Scientist: The target is a terminase from Pasteurellaceae, possibly just one domain of it.

Its sequence is: MAKYDWTTIKTQFITSNLSIEEFAKQNAISVGTLRRQVSKGKWMEERDQIEIEVRSKSVEYVVNNRAARLAKFDDDCVELADDFRKKAKEFLHQIDSPMALKALTGAMKDTQAMARLALGASTDNQAVGSSSDFAKILEEIENEERQGTRKTLISGI

The starting minibinder is: SDDEEAIARQIASFSRMREDLAELLDALERKPDTGDDEFDAARADAIRQARILLRAVDRFLEKLRQ

The predicted pose of the binder on its target:
Amino acid sequence: MAKYDWTTIKTQFITSNLSIEEFAKQNAISVGTLRRQVSKGKWMEERDQIEIEVRSKSVEYVVNNRAARLAKFDDDCVELADDFRKKAKEFLHQIDSPMALKALTGAMKDTQAMARLALGASTDNQAVGSSSDFAKILEEIENEERQGTRKTLISGI
Amino acid sequence: SDDEEAIARQIASFSRMREDLAELLDALERKPDTGDDEFDAARADAIRQARILLRAVDRFLEKLRQ
Repeated sequence: MAKYDWTTIKTQFITSNLSIEEFAKQNAISVGTLRRQVSKGKWMEERDQIEIEVRSKSVEYVVNNRAARLAKFDDDCVELADDFRKKAKEFLHQIDSPMALKALTGAMKDTQAMARLALGASTDNQAVGSSSDFAKILEEIENEERQGTRKTLISGI
Repeated sequence: SDDEEAIARQIASFSRMREDLAELLDALERKPDTGDDEFDAARADAIRQARILLRAVDRFLEKLRQ
């Protein structure tokens, strides 16, 4: 008489979505024998608890990951501003050549690129003061500059 | 709250950035044209970029204080 390895069978059952009948057929187990083991060991209750725990941990992971990214985003925003200030002060005392002026312009453009690139779009219920807000404002200003805020092109207006 | 403290840190940092940008822009605008096309063009580009950043910082600070 063949003995079932009920430890292995239990693990496979509680991690599956199969009904008792489906699992029994796929694993060549007597349906009646399997039902008794499931009932005696409370395997359905254990499966339900595992599903609840997996769902809960999945939600916790998403929330914690988002919160960590938001905290780093706020710190990066402050760091971005502080790093630019230091670079600007350095260049105030060194601007004496076309090369230095081009390096300064490059540093300012790098600040804009970092605001656009390093910070993901957060389209739903984002707090005011995110770096994505700053990046959108930069884009608006650049568009205004390009569209000729110099309205003196047409005299008398 | 933690949101209020983050906003306060952003206001402080961007306000100091604004001060340094304004000083930088003033220093750039006070430099005379030299007649050297490369220098004068690079200066004009830096001025334009500094103005864009200064306006963006001002608008961002305005939003933070709403």

All structures and binding outcomes here are computed predictions, not measurements.

Is it true that the binder's p.Ile7Ala mutant binds more poorly than the starting design, our reference?

Colleague: No, predicted binding is comparable. Neither isoleucine nor alanine at this first-helix position keeps a steady contact with the target, so trimming the side chain probably costs little. The reference stays.

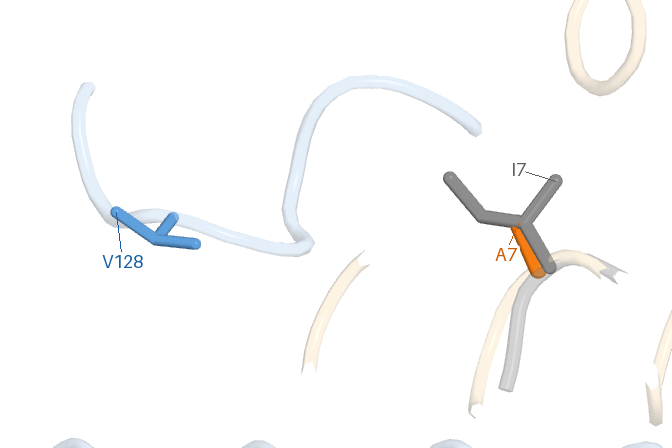
Close-up of p.Ile7Ala near target Val128, with the old side chain gray, the new one orange and target residues blue. Each close-up shows one of several predicted models, with close polar atoms joined by dashes; the discussion ignores those that don't recur across predictions.

Scientist: Which word fits p.Ala46Pro, stronger or weaker?

Colleague: Neither; the predictions are about equal. In the second helix, Ala46 only grazes the target, while proline rests against its Leu101 and Leu104. However, the salt bridge from binder Glu38 to target Lys102 disappears, so gains and losses may cancel. Alanine is retained.

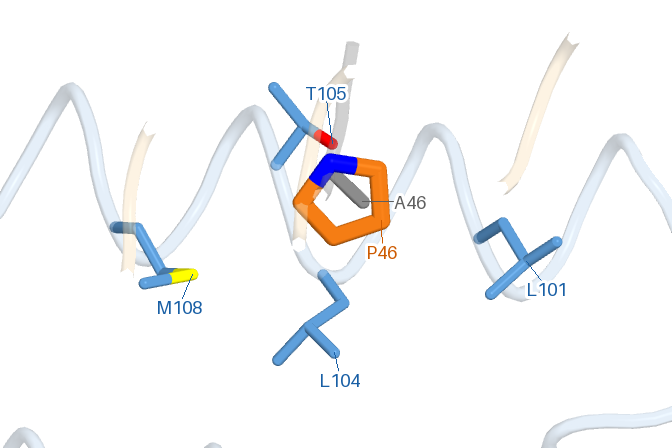
The p.Ala46Pro site with target Leu101, Leu104, Thr105 and Met108.

Scientist: How does p.Ile52Met stack up against the reference?

Colleague: Roughly level in the model, so it is not kept. Both side chains reach from the second helix to target Ile141, Glu142 and Glu145. One nonpolar group replaces another, and neither can pair with the glutamates' charges.

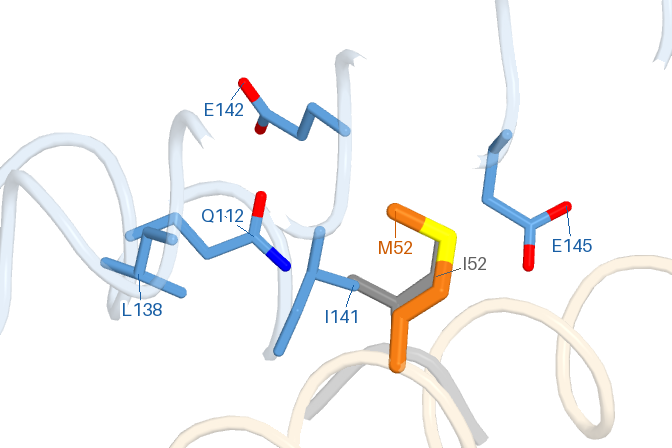
The p.Ile52Met site with target Ile141, Glu142 and Glu145.

Scientist: Would I be right that p.Arg43Lys weakens binding?

Colleague: No, computed binding is similar. Arginine and lysine both just brush target Leu101 from the second helix, and the positive charge is preserved. The reference is unchanged.

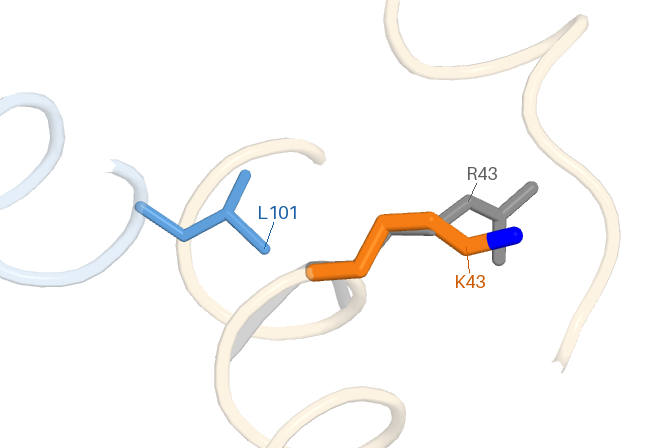
The p.Arg43Lys site beside target Leu101.

Scientist: Is p.Leu24Asp stronger or weaker?

Colleague: Much weaker, by prediction, and it is dropped. Leu24, in the first helix, nestles against target Leu92 and Leu104. The mutant cannot be placed reliably on the target, plausibly because burying a carboxylate among leucines strips away its water without offering a partner.

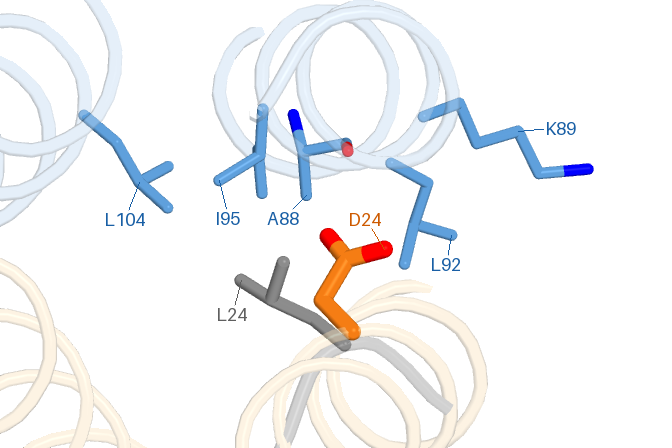
The p.Leu24Asp mutant laid onto the earlier design's pose, with target Ala88, Leu92, Ile95 and Leu104.

Scientist: Where does p.Ile52Arg stand against the reference?

Colleague: Ahead in predicted binding, and it becomes the new reference. Arginine gives up isoleucine's contact with target Ile141 but forms salt bridges to Glu142 and Glu145, while binder Arg55 loses its bridge to target Glu144. Since methionine makes no real difference here, the gain likely comes from matching this acidic stretch with a positive charge.

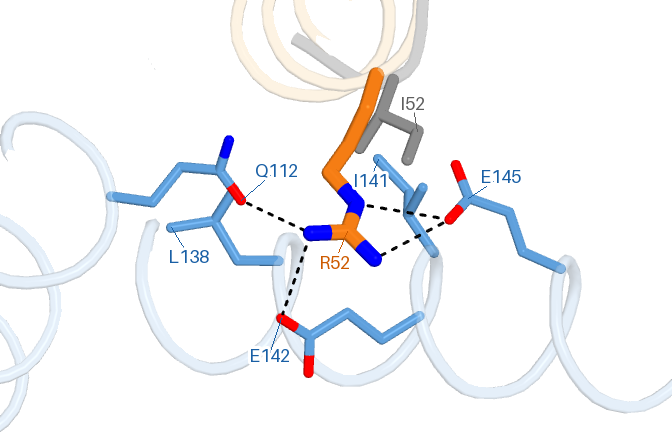
The p.Ile52Arg site with target Leu138, Ile141, Glu142 and Glu145.

Scientist: Does p.Ala6Arg bind more poorly than this reference?

Colleague: No, the two are predicted to be comparable. Ala6, early in the first helix, touches target Asp74, but arginine instead hydrogen-bonds to the backbone of target Val128. Binder Gln10 trades target Phe73 and Cys77 for the Gly129 backbone, and binder Lys63 pairs with target Asp133. This looks like an even exchange, and alanine stays.

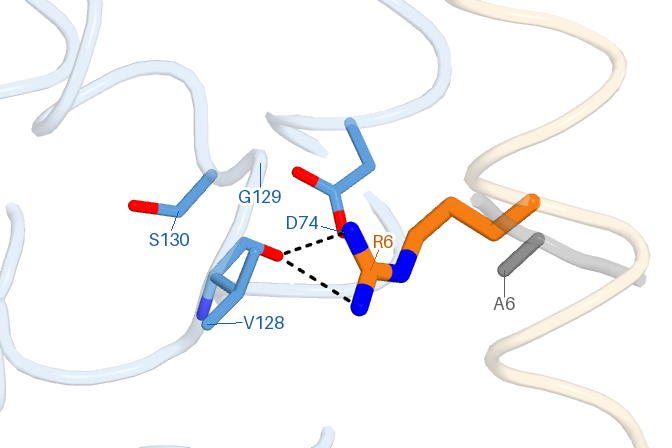
The p.Ala6Arg site with target Asp74, Val128, Gly129 and Ser130.

Scientist: Stronger or weaker for p.Arg59Trp?

Colleague: Far weaker in the predictions, so arginine remains. From the second helix, Arg59 lays its long stem along target Ile137 and Ile141 and forms a salt bridge with Glu144. The mutant has no dependable placement. Tryptophan offers nonpolar surface, but probably cannot replace that combination of flexible reach and charge.

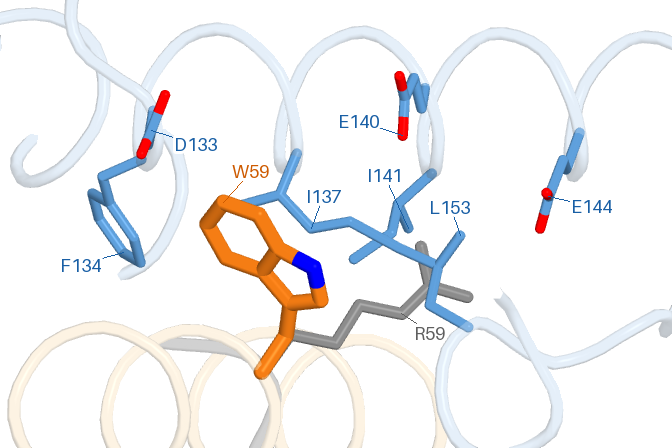
The p.Arg59Trp site with target Ile137, Glu140, Ile141 and Glu144.

Scientist: How does p.Phe14Leu compare?

Colleague: Far ahead in predicted binding, and it joins Arg52 in the reference. In the first helix, Phe14 contacts target Cys77, Leu80 and Phe134; leucine keeps Cys77 and exchanges the others for Leu119. Binder Asp3 also gains a salt bridge to target Arg66, while binder Ile7 and Ser13 meet target Ala127 and Cys77, respectively. The smaller side chain may let this end of the helix seat better.

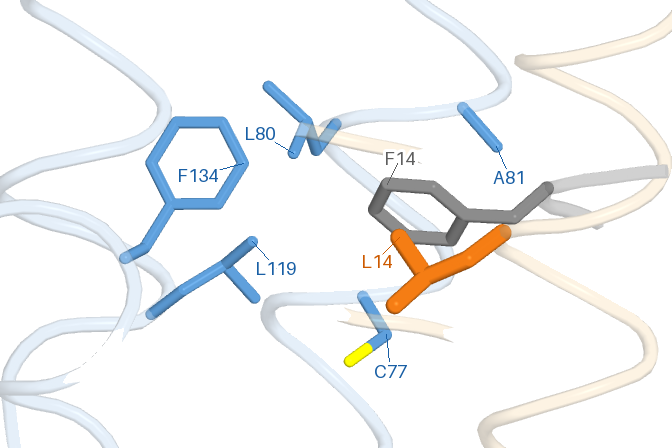
The p.Phe14Leu site with target Cys77, Leu80, Leu119 and Phe134.

Scientist: Is it true that p.Gln10Lys binds less well than that?

Colleague: Yes, the computed drop is large. Gln10, in the first helix, lies against target Phe73 and Cys77 and hydrogen-bonds to Asp74. Lysine might seem suited to that aspartate, yet it bonds to the target's Gly129 backbone instead. The salt bridges from binder Asp3 to target Arg66 and binder Arg9 to target Asp74 vanish too. Glutamine apparently supports a wider network, and it stays.

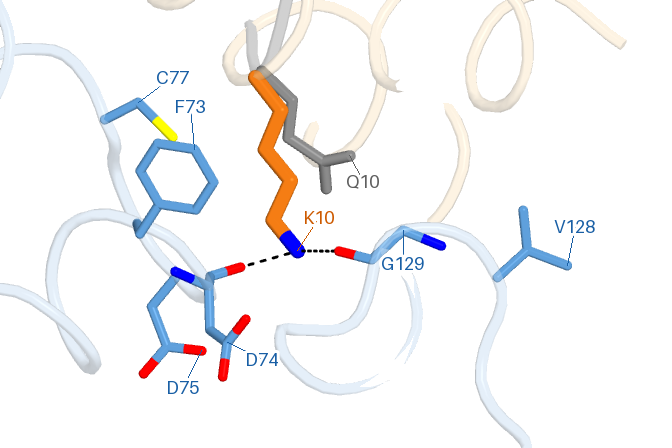
The p.Gln10Lys site with target Phe73, Asp74, Cys77 and Gly129.

Scientist: Which is it for p.Asp20Leu, stronger or weaker?

Colleague: Much weaker, the model predicts. Both side chains touch target Phe84 and Arg85 from the first helix, but only aspartate can form the salt bridge to Arg85. The binder shifts, and although its Glu23 takes up that arginine, its Asp3 and Gln10 lose their bonds to target Arg66 and Asp74. Asp20 may hold the helix in register, and it is retained.

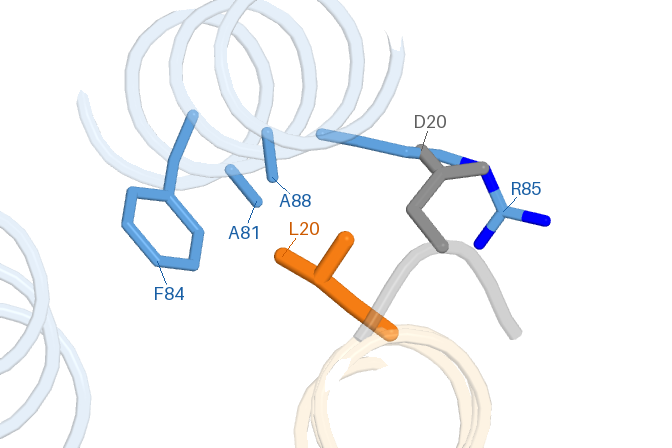
The p.Asp20Leu site with target Ala81, Phe84, Arg85 and Ala88.

Scientist: How does p.Ala6Arg fare now that the reference carries Leu14?

Colleague: Far behind in predicted binding, so it is again left out. Alanine only skims target Asp74, and arginine finds no lasting partner. Binder Asp3, Ile7 and Gln10 lose their links to target Arg66, Ala127 and Asp74, respectively. The first two links arrive with Leu14, which may be why a previously tolerated mutation now has more to disrupt.

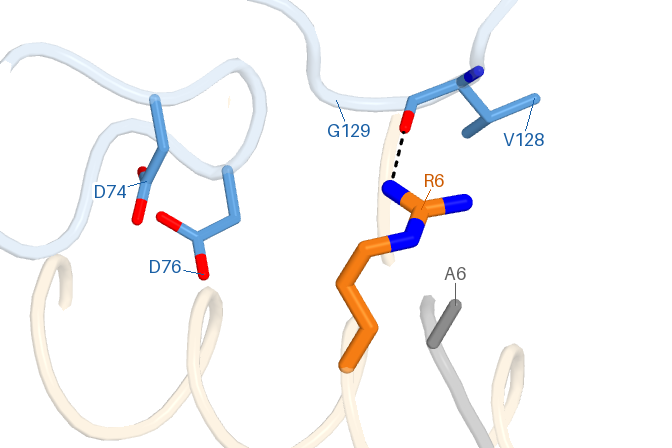
The p.Ala6Arg site with target Asp74, Asp76, Val128 and Gly129.

Scientist: Should I expect poorer binding from p.Phe60Pro?

Colleague: Yes, it is predicted to be far poorer. Late in the second helix, Phe60 sits among target Phe73, Leu119, Val128, Phe134 and Ile137. With proline, the binder's position becomes uncertain. Losing the aromatic ring likely empties this hydrophobic pocket, and proline may also distort the helix. The reference stands.

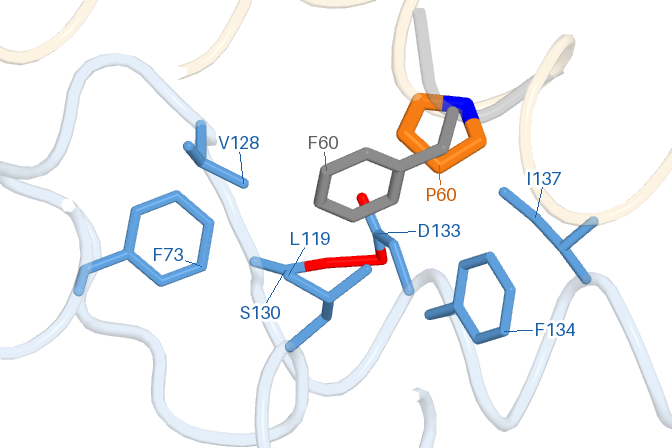
The p.Phe60Pro mutant laid onto the earlier design's pose, with target Phe73, Leu119, Val128, Phe134 and Ile137.

Scientist: And p.Phe60Trp, stronger or weaker?

Colleague: Far weaker by prediction, again without a trustworthy arrangement on the target. Tryptophan is aromatic too, but its larger ring system may not fit. Together, these mutants suggest that the pocket needs phenylalanine's size and shape, so Phe60 stays.

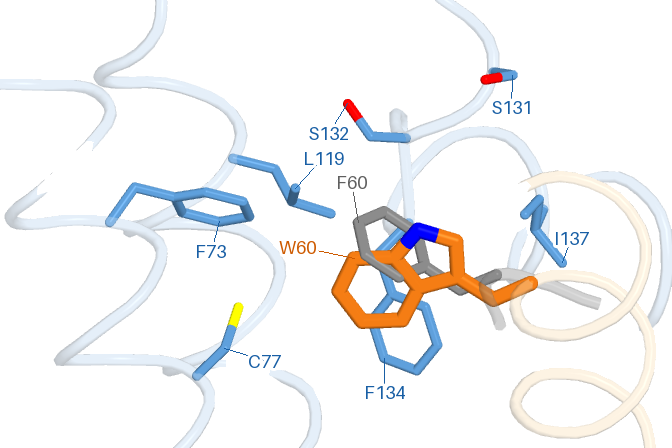
The p.Phe60Trp site with target Phe73, Cys77, Leu119, Phe134 and Ile137.

Scientist: How does p.Leu24Phe measure up?

Colleague: Far behind in computed binding, and it is set aside. In this reference, Leu24 is enclosed by target Ala88, Phe91, Leu92 and Leu104. The phenylalanine mutant yields no reliable complex. With aspartate also faring badly, the site seems to need both nonpolar character and a compact shape.

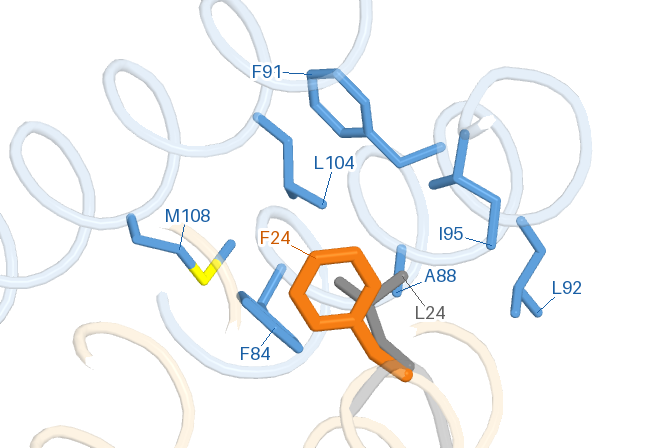
The p.Leu24Phe mutant laid onto the earlier design's pose, with target Ala88, Phe91, Leu92 and Leu104.

Scientist: Is it true that p.Leu28Phe binds more poorly than the reference?

Colleague: Yes, much more poorly in the predictions, so leucine stays. Near the end of the first helix, Leu28 fits against target Ile95 and Leu104. The mutant's placement is too uncertain to read contacts from, but a broad, rigid ring could crowd these residues.

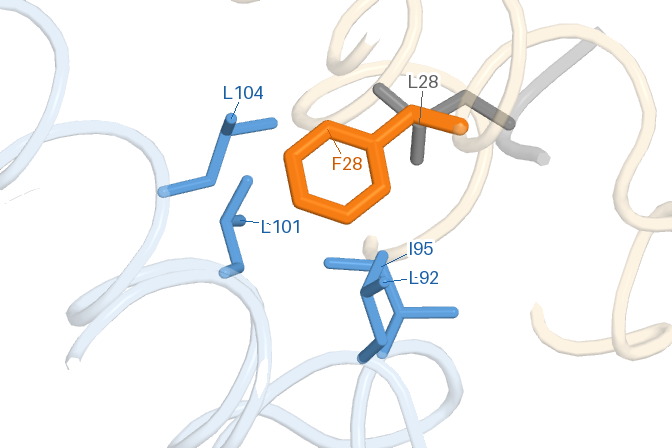
The p.Leu28Phe site with target Leu92, Ile95, Leu101 and Leu104.

Scientist: Which design is best overall?

Colleague: The p.Phe14Leu/p.Ile52Arg mutant, whose predicted binding is far better than the starting design's and whose interface is modelled with confidence.

Its sequence is: SDDEEAIARQIASLSRMREDLAELLDALERKPDTGDDEFDAARADAIRQARRLLRAVDRFLEKLRQ

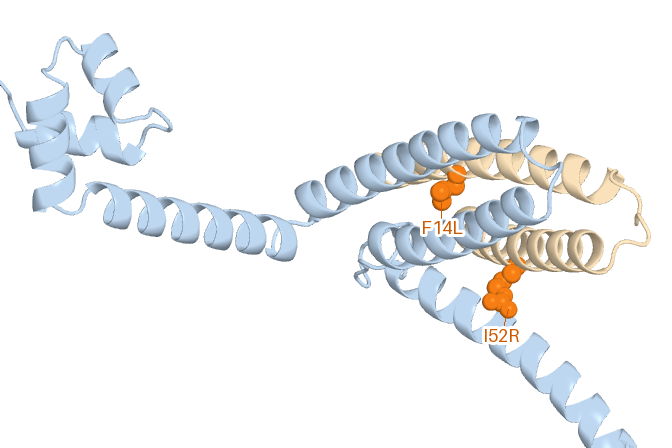
The final complex, with the target pale blue, the binder pale orange and the side chains of p.Phe14Leu/p.Ile52Arg as orange spheres.

Scientist: What does this target want from a binder?

Colleague: The predictions favor closely fitted hydrophobic side chains flanked by matched charges. Binder position 14 does better with leucine than phenylalanine, against target Cys77 and Leu119. Leucines at 24 and 28 suit the patch around target Leu92, Ile95 and Leu104, and phenylalanine at 60 suits the pocket around target Phe73 and Phe134.

Among polar contacts, they favor binder arginines at 52 and 59 facing the target's acidic stretch from Glu142 to Glu145, Asp20 opposite target Arg85, and Gln10 bonding to target Asp74. Binder positions 7, 43 and 46 tolerate the substitutions tried, though only before Leu14 is present, and position 6 shows that such tolerance can change.

The predictions argue against larger rings at 24, 28 and 60, a buried charge at 24, proline at 60, nonpolar replacements for the salt bridges at 20 and 59, and, once Leu14 is in place, arginine at 6 or lysine at 10.